# Shaping a minibinder for endonuclease III

Endonuclease III is a bacterial DNA repair enzyme that removes damaged bases. The target may represent a single domain of it.

Target sequence: MSLGWPTIAVDTHIYRVSNRTKFAMGKTVEKVEEKLLKVVPKEFKVDVHHWLILHGRYTCIARKPRCGSCIIEDLCEFKDKTEY

The starting binder is a helical protein of 94 residues.

Starting sequence: MIEEILKELKERLLKPKNLSKKERKRIVNAFNLISEVLEWAKEQSEEFRPPVQSLLKALEALLSSGKATPRTFLIILKLGFGALKRMLEAARRQ

Structure prediction before any mutation:
């Protein structure tokens, strides 16, 4: 089942969250996905990809990330955290 | 059993003697999150058990494999339970 994976909006969520948290860093979406493939065990690749999209959509949003309610805040290395 | 897997995962993560205060707090915070999610889920229905058991078995295998750093493991664990909670919340609102 393919659920719109090639859209830019989907790719930018993963890009933003991965770079902000320093979970998987890269200067392009392709580089971030390449790094995710190395960092995330294969058994979790599809799930983690989905989970990062959801996190970017509802918590780590582009304009004002909701760091006060972020479940991975204590693991996140973002420099400009909020208190929301 | 869910409780047994959770206890074993926590003990295995806390076993190293050289954990910093920060590392220990990250582990404790992750399992507090799981406890909060499970308490909430139990009040919704028994339908939470199969997906929780599946996630925990996968996490146990990941930890045993040694393929992830502790930080990577905790991120995957917390994102997984966050997504599980969102899924259960969506099902409740139908």
């Amino acid at each position: 089942m393919s659920l719109g994976w090639p859209t830019i909006a989907v790719d930018t969520h993963i890009y933003r969250v991965s770079n902000r948290t320093k979970f998987a860093m890269g200067k392009t979406v392709e580089k971030v996905e390449e790094k995710l493939l190395k960092v995330v065990p294969k058994e979790f690749k599809v799930d983690v990809h989905h989970w990062l999209i959801l996190h970017g959509r509802y918590t780590c949003i582009a304009r004002k990330p909701r760091c006060g309610s972020c479940i991975i805040e204590d693991l996140c290395e973002f420099k400009d955290k909020t208190e929301y | 059993m869910i409780e047994e897997i959770l206890k074993e995962l926590k003990e295995r993560l806390l076993k190293p003697k050289n954990l910093s205060k920060k590392e220990r707090k990250r582990i404790v915070n992750a399992f507090n999150l799981i406890s909060e999610v499970l308490e909430w889920a139990k009040e919704q229905s028994e339908e939470f058990r199969p997906p929780v058991q599946s996630l925990l078995k996968a996490l146990e295998a990941l930890l045993s494999s040694g393929k992830a750093t502790p930080r990577t493991f905790l991120i995957i664990l917390k994102l997984g339970f966050g997504a599980l909670k969102r899924m259960l919340e969506a099902a409740r609102r139908q």

The target's site is largely helical. Phe23, Ile71, Ile72 and Leu75 offer nonpolar surface near the acidic Asp74 and Glu77. The site continues through Pro41 and Phe44 to a helix bearing Trp51, Leu52, Leu54, His55 and Tyr58.

All structures and outcomes here are computed, and no affinity is measured. Each variant is compared with the baseline, the best design so far, and mutations always refer to the binder.

## The nonpolar face of the binder's fourth helix

What does I75H do, given that the binder's Ile75 rests against the target's Phe23 and Leu75?

Prediction: Computed binding goes down, and the starting design remains the baseline. Histidine reaches the same partners, but the binder's Arg71 loses its hydrogen bond to the backbone of target Lys22. A flat, polar ring probably suits this greasy patch less well than isoleucine does.

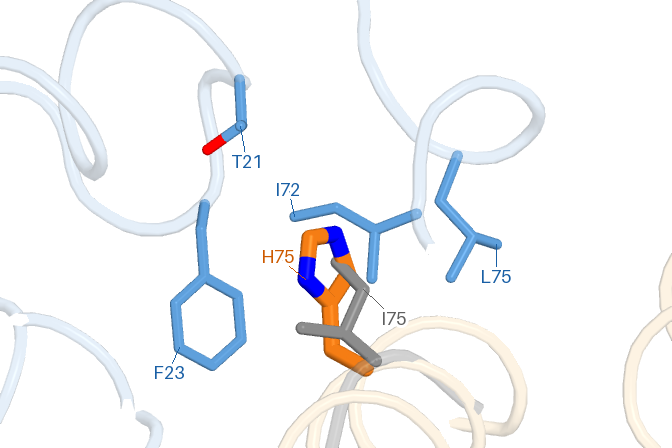
I75H beside target Thr21, Phe23, Ile72 and Leu75, with the old side chain gray, the new one orange and target residues blue. In every panel, a dashed line is a polar contact in that particular model; the text follows the consensus of the predictions, so the two can differ.

How does L74F+I75W+K78G fare? Binder Leu74 and Ile75 both touch target Leu75, with Ile75 also meeting Phe23. Binder Lys78 lies along the target's Ile71 and Ile72, hydrogen-bonds to the Ile71 backbone and forms a salt bridge with Asp74.

Prediction: The variant ranks far lower, and the model cannot place it reliably on the target. The larger rings may crowd the interface, while glycine removes the lysine side chain and tends to weaken helices. Their separate effects are unknown.

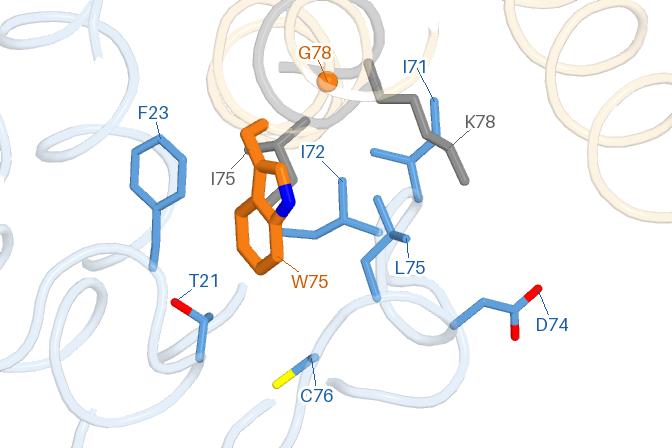
I75W and K78G near target Phe23, Ile71, Ile72, Asp74 and Leu75.

What about S54T+A58V+R86F? In the binder's third helix, Ser54 has no consistent partner and Ala58 touches target Phe44. In its fourth, Arg86 hydrogen-bonds to target Thr59.

Prediction: Computed binding goes up, and this becomes the baseline. Thr54 grazes target Asp47, Val58 reaches Trp51 as well as Phe44, and Phe86 settles against Leu54 and Tyr58. The binder's Lys57 and Ala61 now meet target Phe44 in place of Leu59 and Leu62. Broader nonpolar coverage plausibly outweighs the lost hydrogen bond, though no single mutation can take the credit.

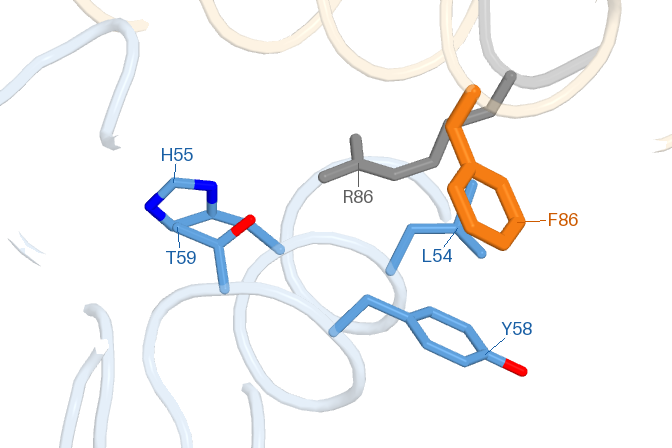
R86F among target Leu54, His55, Tyr58 and Thr59.

Where does R26Y+I75V+L79Q lead? Binder Arg26 hydrogen-bonds to the backbone of target Asp74 and touches Leu75. Binder Ile75 covers target Phe23 and Leu75, while binder Leu79 sits among target Leu52, His55 and Ile72.

Prediction: By the model, this variant is much less likely to bind, and no dependable complex emerges. Valine offers less nonpolar surface, glutamine brings an amide into a mostly hydrophobic pocket, and tyrosine may not reproduce arginine's hydrogen bond. Any of these could contribute.

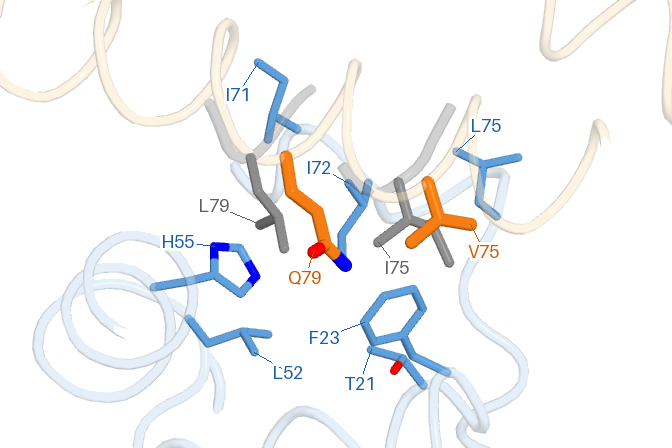
L79Q and I75V, overlaid on the baseline's pose, near target Phe23, Leu52, His55, Ile72 and Leu75.

## Around the target's Phe23 and Ile71

What happens with T72K alone, where the binder's threonine touches target Phe23 and Val39?

Prediction: It ranks higher and is carried forward. Lys72 gives up Val39 but stays against Phe23 and hydrogen-bonds to its backbone. The likely advantage is reach: a long carbon chain can lie along the target while its polar tip finds a backbone partner.

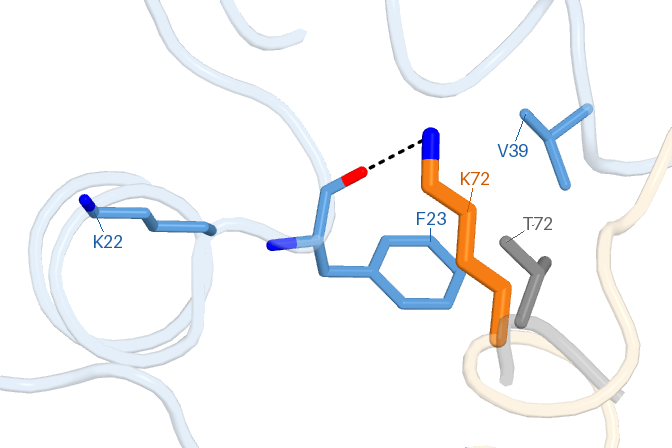
T72K beside target Lys22, Phe23 and Val39.

How does A61V+K72T+G80F compare? Binder Ala61 touches target Pro41 and Phe44, Lys72 holds that new hydrogen bond, and Gly80 only brushes target Trp51.

Prediction: Computed binding falls sharply, so the baseline stands. Thr72 regains target Val39 but loses the hydrogen bond, and Val61 trades target Pro41 for Glu43. Phe80 meets target Trp51, while the binder's Leu55 and Val58 lose touch with it. Undoing T72K probably costs something, and the added bulk may displace existing packing.

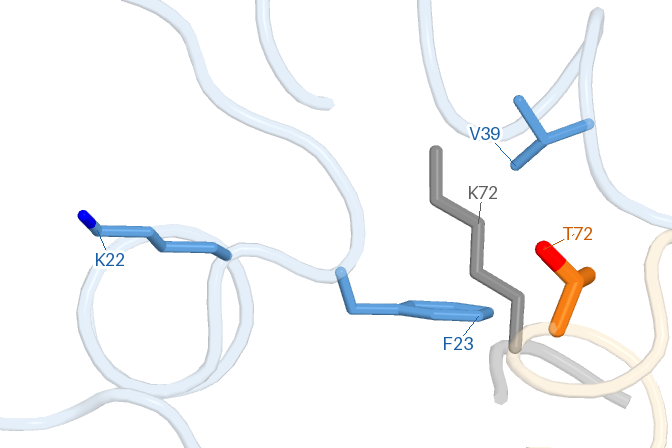
K72T beside target Lys22, Phe23 and Val39.

Does F81V+K85R+A91Y matter, when none of these fourth-helix positions has a consistent contact with the target?

Prediction: The model finds this variant more likely to bind, making it the new baseline. Val81 rests on target Ile71, Arg85 skims the same residue, and Tyr91 has no regular partner. Binder Thr54 also sits more firmly against target Asp47, and binder Leu79 regains the contact with Leu52 that lapsed with T72K. Better coverage of target Ile71 may help, but the mutations are not tested separately.

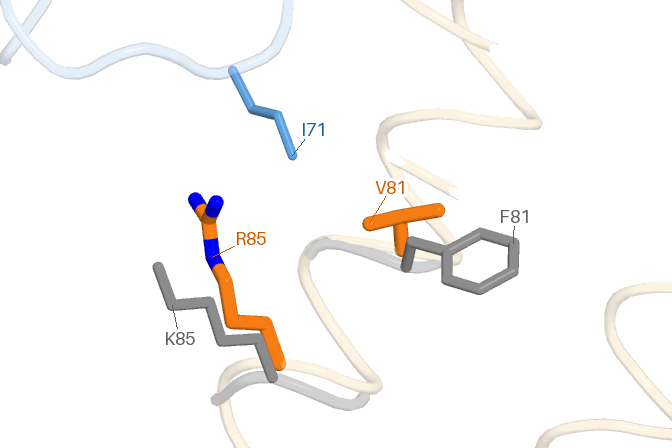
F81V and K85R beside target Ile71.

## The pocket at the target's Leu52, His55 and Ile72

What follows from R26Y+K67R+L79G? Binder Arg26 engages target Asp74 and Leu75, the binder's loop residue Lys67 lightly touches target Lys38 and Val39, and Leu79 occupies the pocket.

Prediction: The variant ranks much lower, with no trustworthy binding pose. Glycine would leave the pocket empty and could loosen the helix. R26Y again accompanies a change at binder position 79, however, so their effects remain entangled.

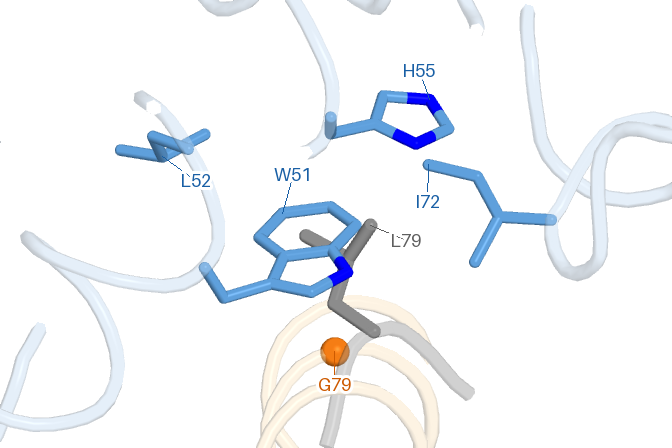
L79G among target Trp51, Leu52, His55 and Ile72.

And what of L79E by itself, replacing the leucine that contacts target Leu52, His55 and Ile72?

Prediction: Computed binding drops steeply, and the model again finds no convincing arrangement. Here one mutation is responsible. Burying a carboxylate beside leucine and isoleucine would strip away its water with little compensation, which suggests that the pocket needs a nonpolar occupant.

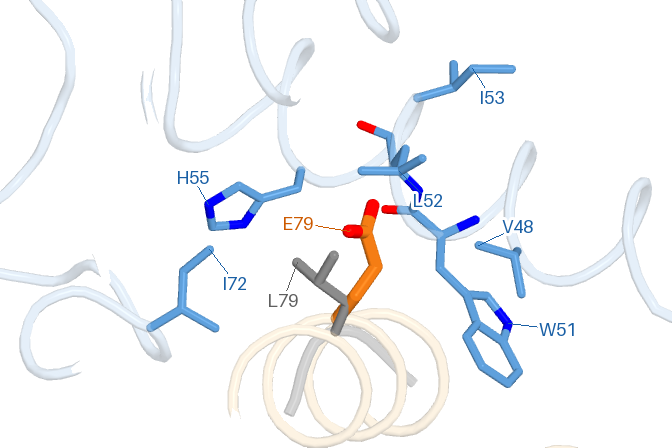
L79E, overlaid on the baseline's pose, near target Trp51, Leu52, His55 and Ile72.

What does the model make of S65P+R71K+L79M? Binder Ser65 grazes target Val39, and Leu79 fills the pocket. Binder Arg71 hydrogen-bonds to the backbones of target Thr21 and Leu75 and forms a salt bridge with Glu77.

Prediction: This variant is far less likely to bind, by the model. Met79 keeps leucine's partners. Lys71 preserves the salt bridge and the bond to target Leu75 but loses Thr21, and binder Lys72 loses its bond to Phe23. Pro65 has no lasting contact and may distort its helix. Lysine probably cannot span the same partners as arginine's forked tip, though the blame may be shared.

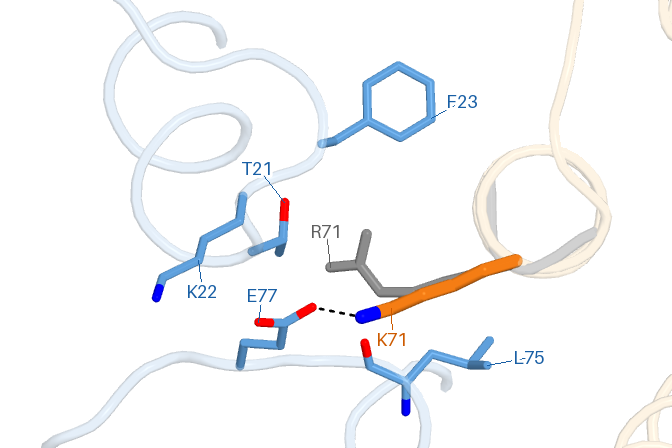
R71K near target Thr21, Lys22, Phe23, Leu75 and Glu77.

## The target's aromatic residues and the rim

How does K72R+L74A+F86H perform? Binder Lys72 engages target Phe23, binder Leu74 touches target Leu75, and binder Phe86 lies against target Leu54 and Tyr58.

Prediction: It ranks well below the baseline. Arg72 keeps the backbone hydrogen bond and adds target Val39. Ala74 still meets target Leu75, while His86 retains only Tyr58. Most partners survive, so the large drop may reflect the reduced nonpolar surface of alanine and histidine.

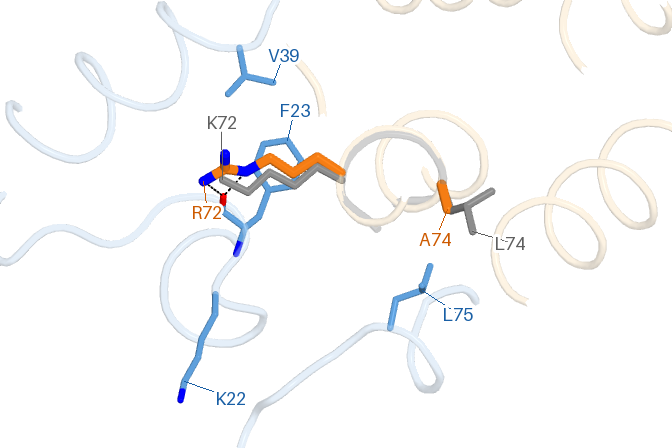
K72R and L74A near target Lys22, Phe23, Val39 and Leu75.

What is the effect of L55A, at a third-helix leucine that leans on target Trp51?

Prediction: Computed binding goes down a long way. Alanine still touches Trp51, but binder Lys78 loses target Leu75 and binder Phe86 loses target Leu54. Leucine may both cover the tryptophan and brace the binder's helices. A contact can evidently persist without doing the same job.

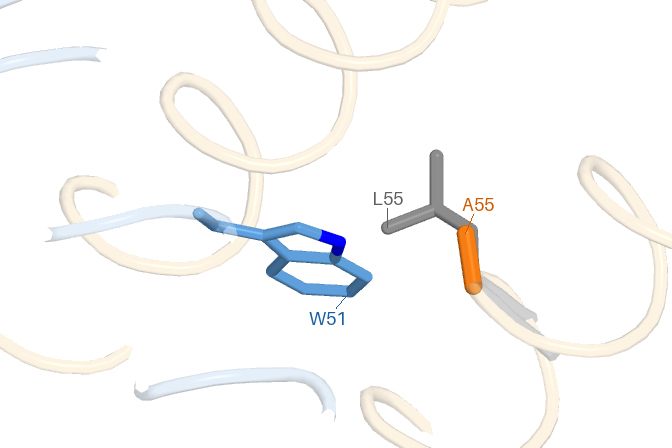
L55A beside target Trp51.

Where does R26N+K57R+K72Q land? Binder Arg26 bonds to the backbone of target Asp74 and touches Leu75, Lys57 lies against target Phe44, and Lys72 bonds to the backbone of target Phe23.

Prediction: Its rank is about the same, and the baseline is retained. Asn26 keeps target Leu75 without the hydrogen bond, and Arg57 stays on Phe44. Gln72 preserves the bond to target Phe23 and also touches Val39. Unless the effects cancel, Arg26's hydrogen bond is dispensable and position 72 needs a long hydrogen-bond donor more than a charge.

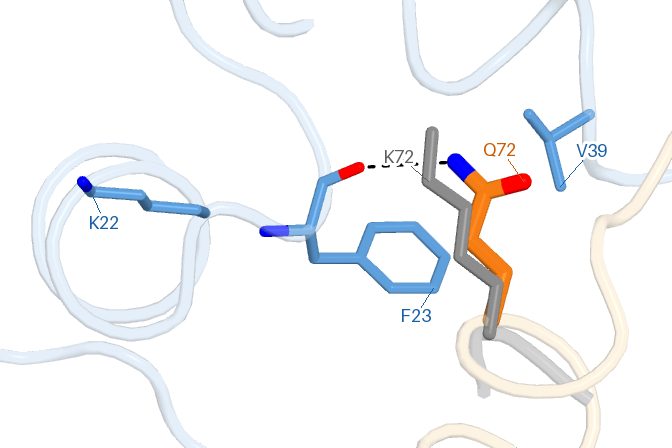
K72Q beside target Lys22, Phe23 and Val39.

What does K67R do on its own, in the binder loop that skims target Lys38 and Val39?

Prediction: Computed binding is essentially unchanged, and the mutation is not kept. Arginine adds a hydrogen bond to the backbone of target Lys38, but at the rim, competition from water may leave little net gain. This also points toward L79G or R26Y as the source of the earlier drop with R26Y+K67R+L79G.

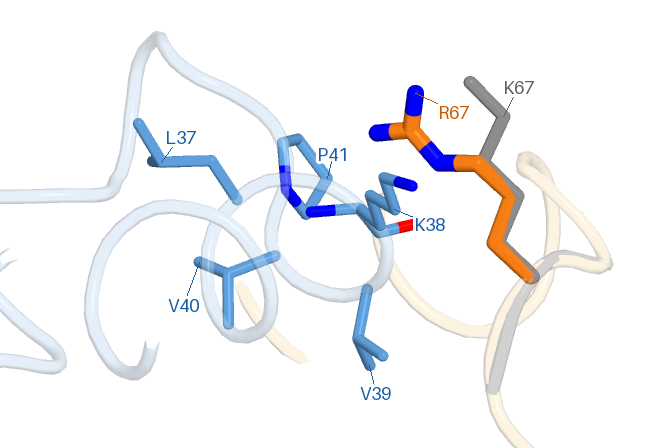
K67R beside the target stretch from Leu37 to Pro41.

How does F86W compare with the binder's phenylalanine, which covers target Leu54 and Tyr58?

Prediction: The two rank about level, so phenylalanine stays. Tryptophan keeps target Tyr58 and loses Leu54. Its broader ring may compensate, or the Leu54 contact may matter little. Losing that contact is therefore unlikely to explain the drops with L55A or K72R+L74A+F86H by itself.

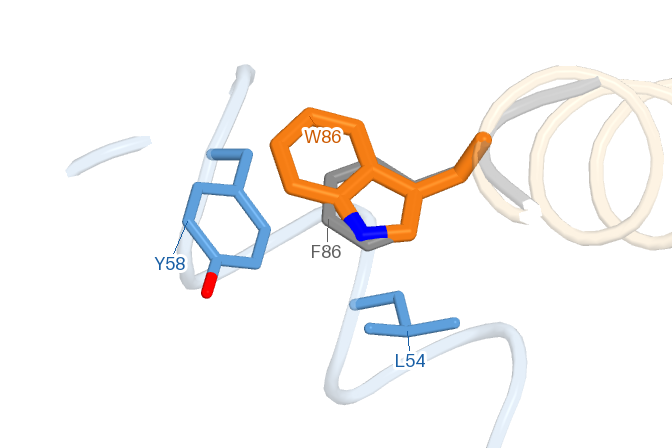
F86W beside target Leu54 and Tyr58.

What results from L55M+A68G+R85K? Binder Leu55 rests on target Trp51, while Ala68 and Arg85 just brush target Val39 and Ile71, respectively.

Prediction: The model makes binding much less likely. Met55 still meets target Trp51, Gly68 and Lys85 have no stable partners, and binder Arg26 loses target Leu75. These modest contact changes do not explain so large a drop. Leucine's branched shape may matter, as L55A also suggests, or glycine may loosen the loop.

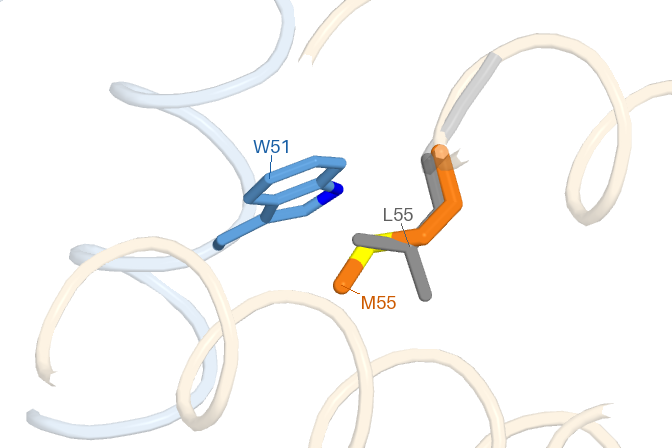
L55M beside target Trp51.

## What the interface asks of a binder

The best design carries S54T+A58V+R86F, T72K and F81V+K85R+A91Y. It ranks far above the start, and its predicted interface is confident.

Final sequence: MIEEILKELKERLLKPKNLSKKERKRIVNAFNLISEVLEWAKEQSEEFRPPVQTLLKVLEALLSSGKATPRKFLIILKLGVGALRFMLEAYRRQ

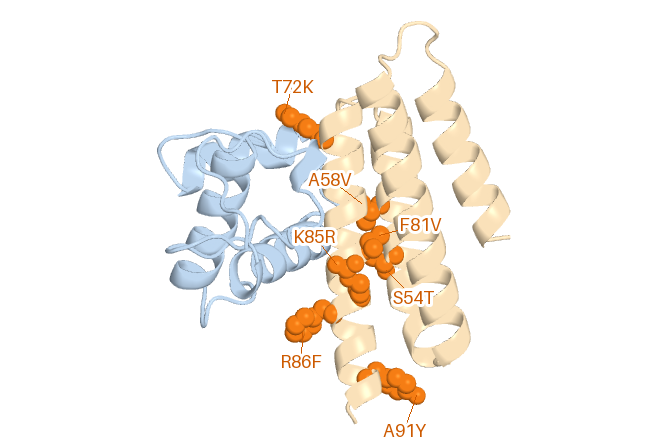
The final complex, with the target pale blue, the binder pale orange and side chains that differ from the start shown as orange spheres.

The predictions favor a nonpolar center built on the binder's third and fourth helices. Single mutations give the clearest evidence: Leu79 in the target's Leu52, His55 and Ile72 pocket, Leu55 against target Trp51, and Ile75 over target Phe23 and Leu75. Binder position 86 accepts either phenylalanine or tryptophan against target Tyr58. Binder Val58, by target Phe44 and Trp51, and Val81, by target Ile71, have support only as parts of combinations.

Around that center, the predictions favor long polar side chains that reach the target's backbone. Lysine at binder position 72 does so at target Phe23, and glutamine appears able to substitute. Binder Arg71 and Lys78 pair backbone hydrogen bonds with salt bridges to target Glu77 and Asp74, respectively, and look worth keeping, although neither is changed alone.

The predictions argue against a negative charge at binder position 79, histidine at 75 and trimming Leu55 to alanine. Combined mutations also counsel caution with glycine at contact positions and with bulky rings in already packed areas. An extra hydrogen bond at the rim brings no clear computed benefit by itself.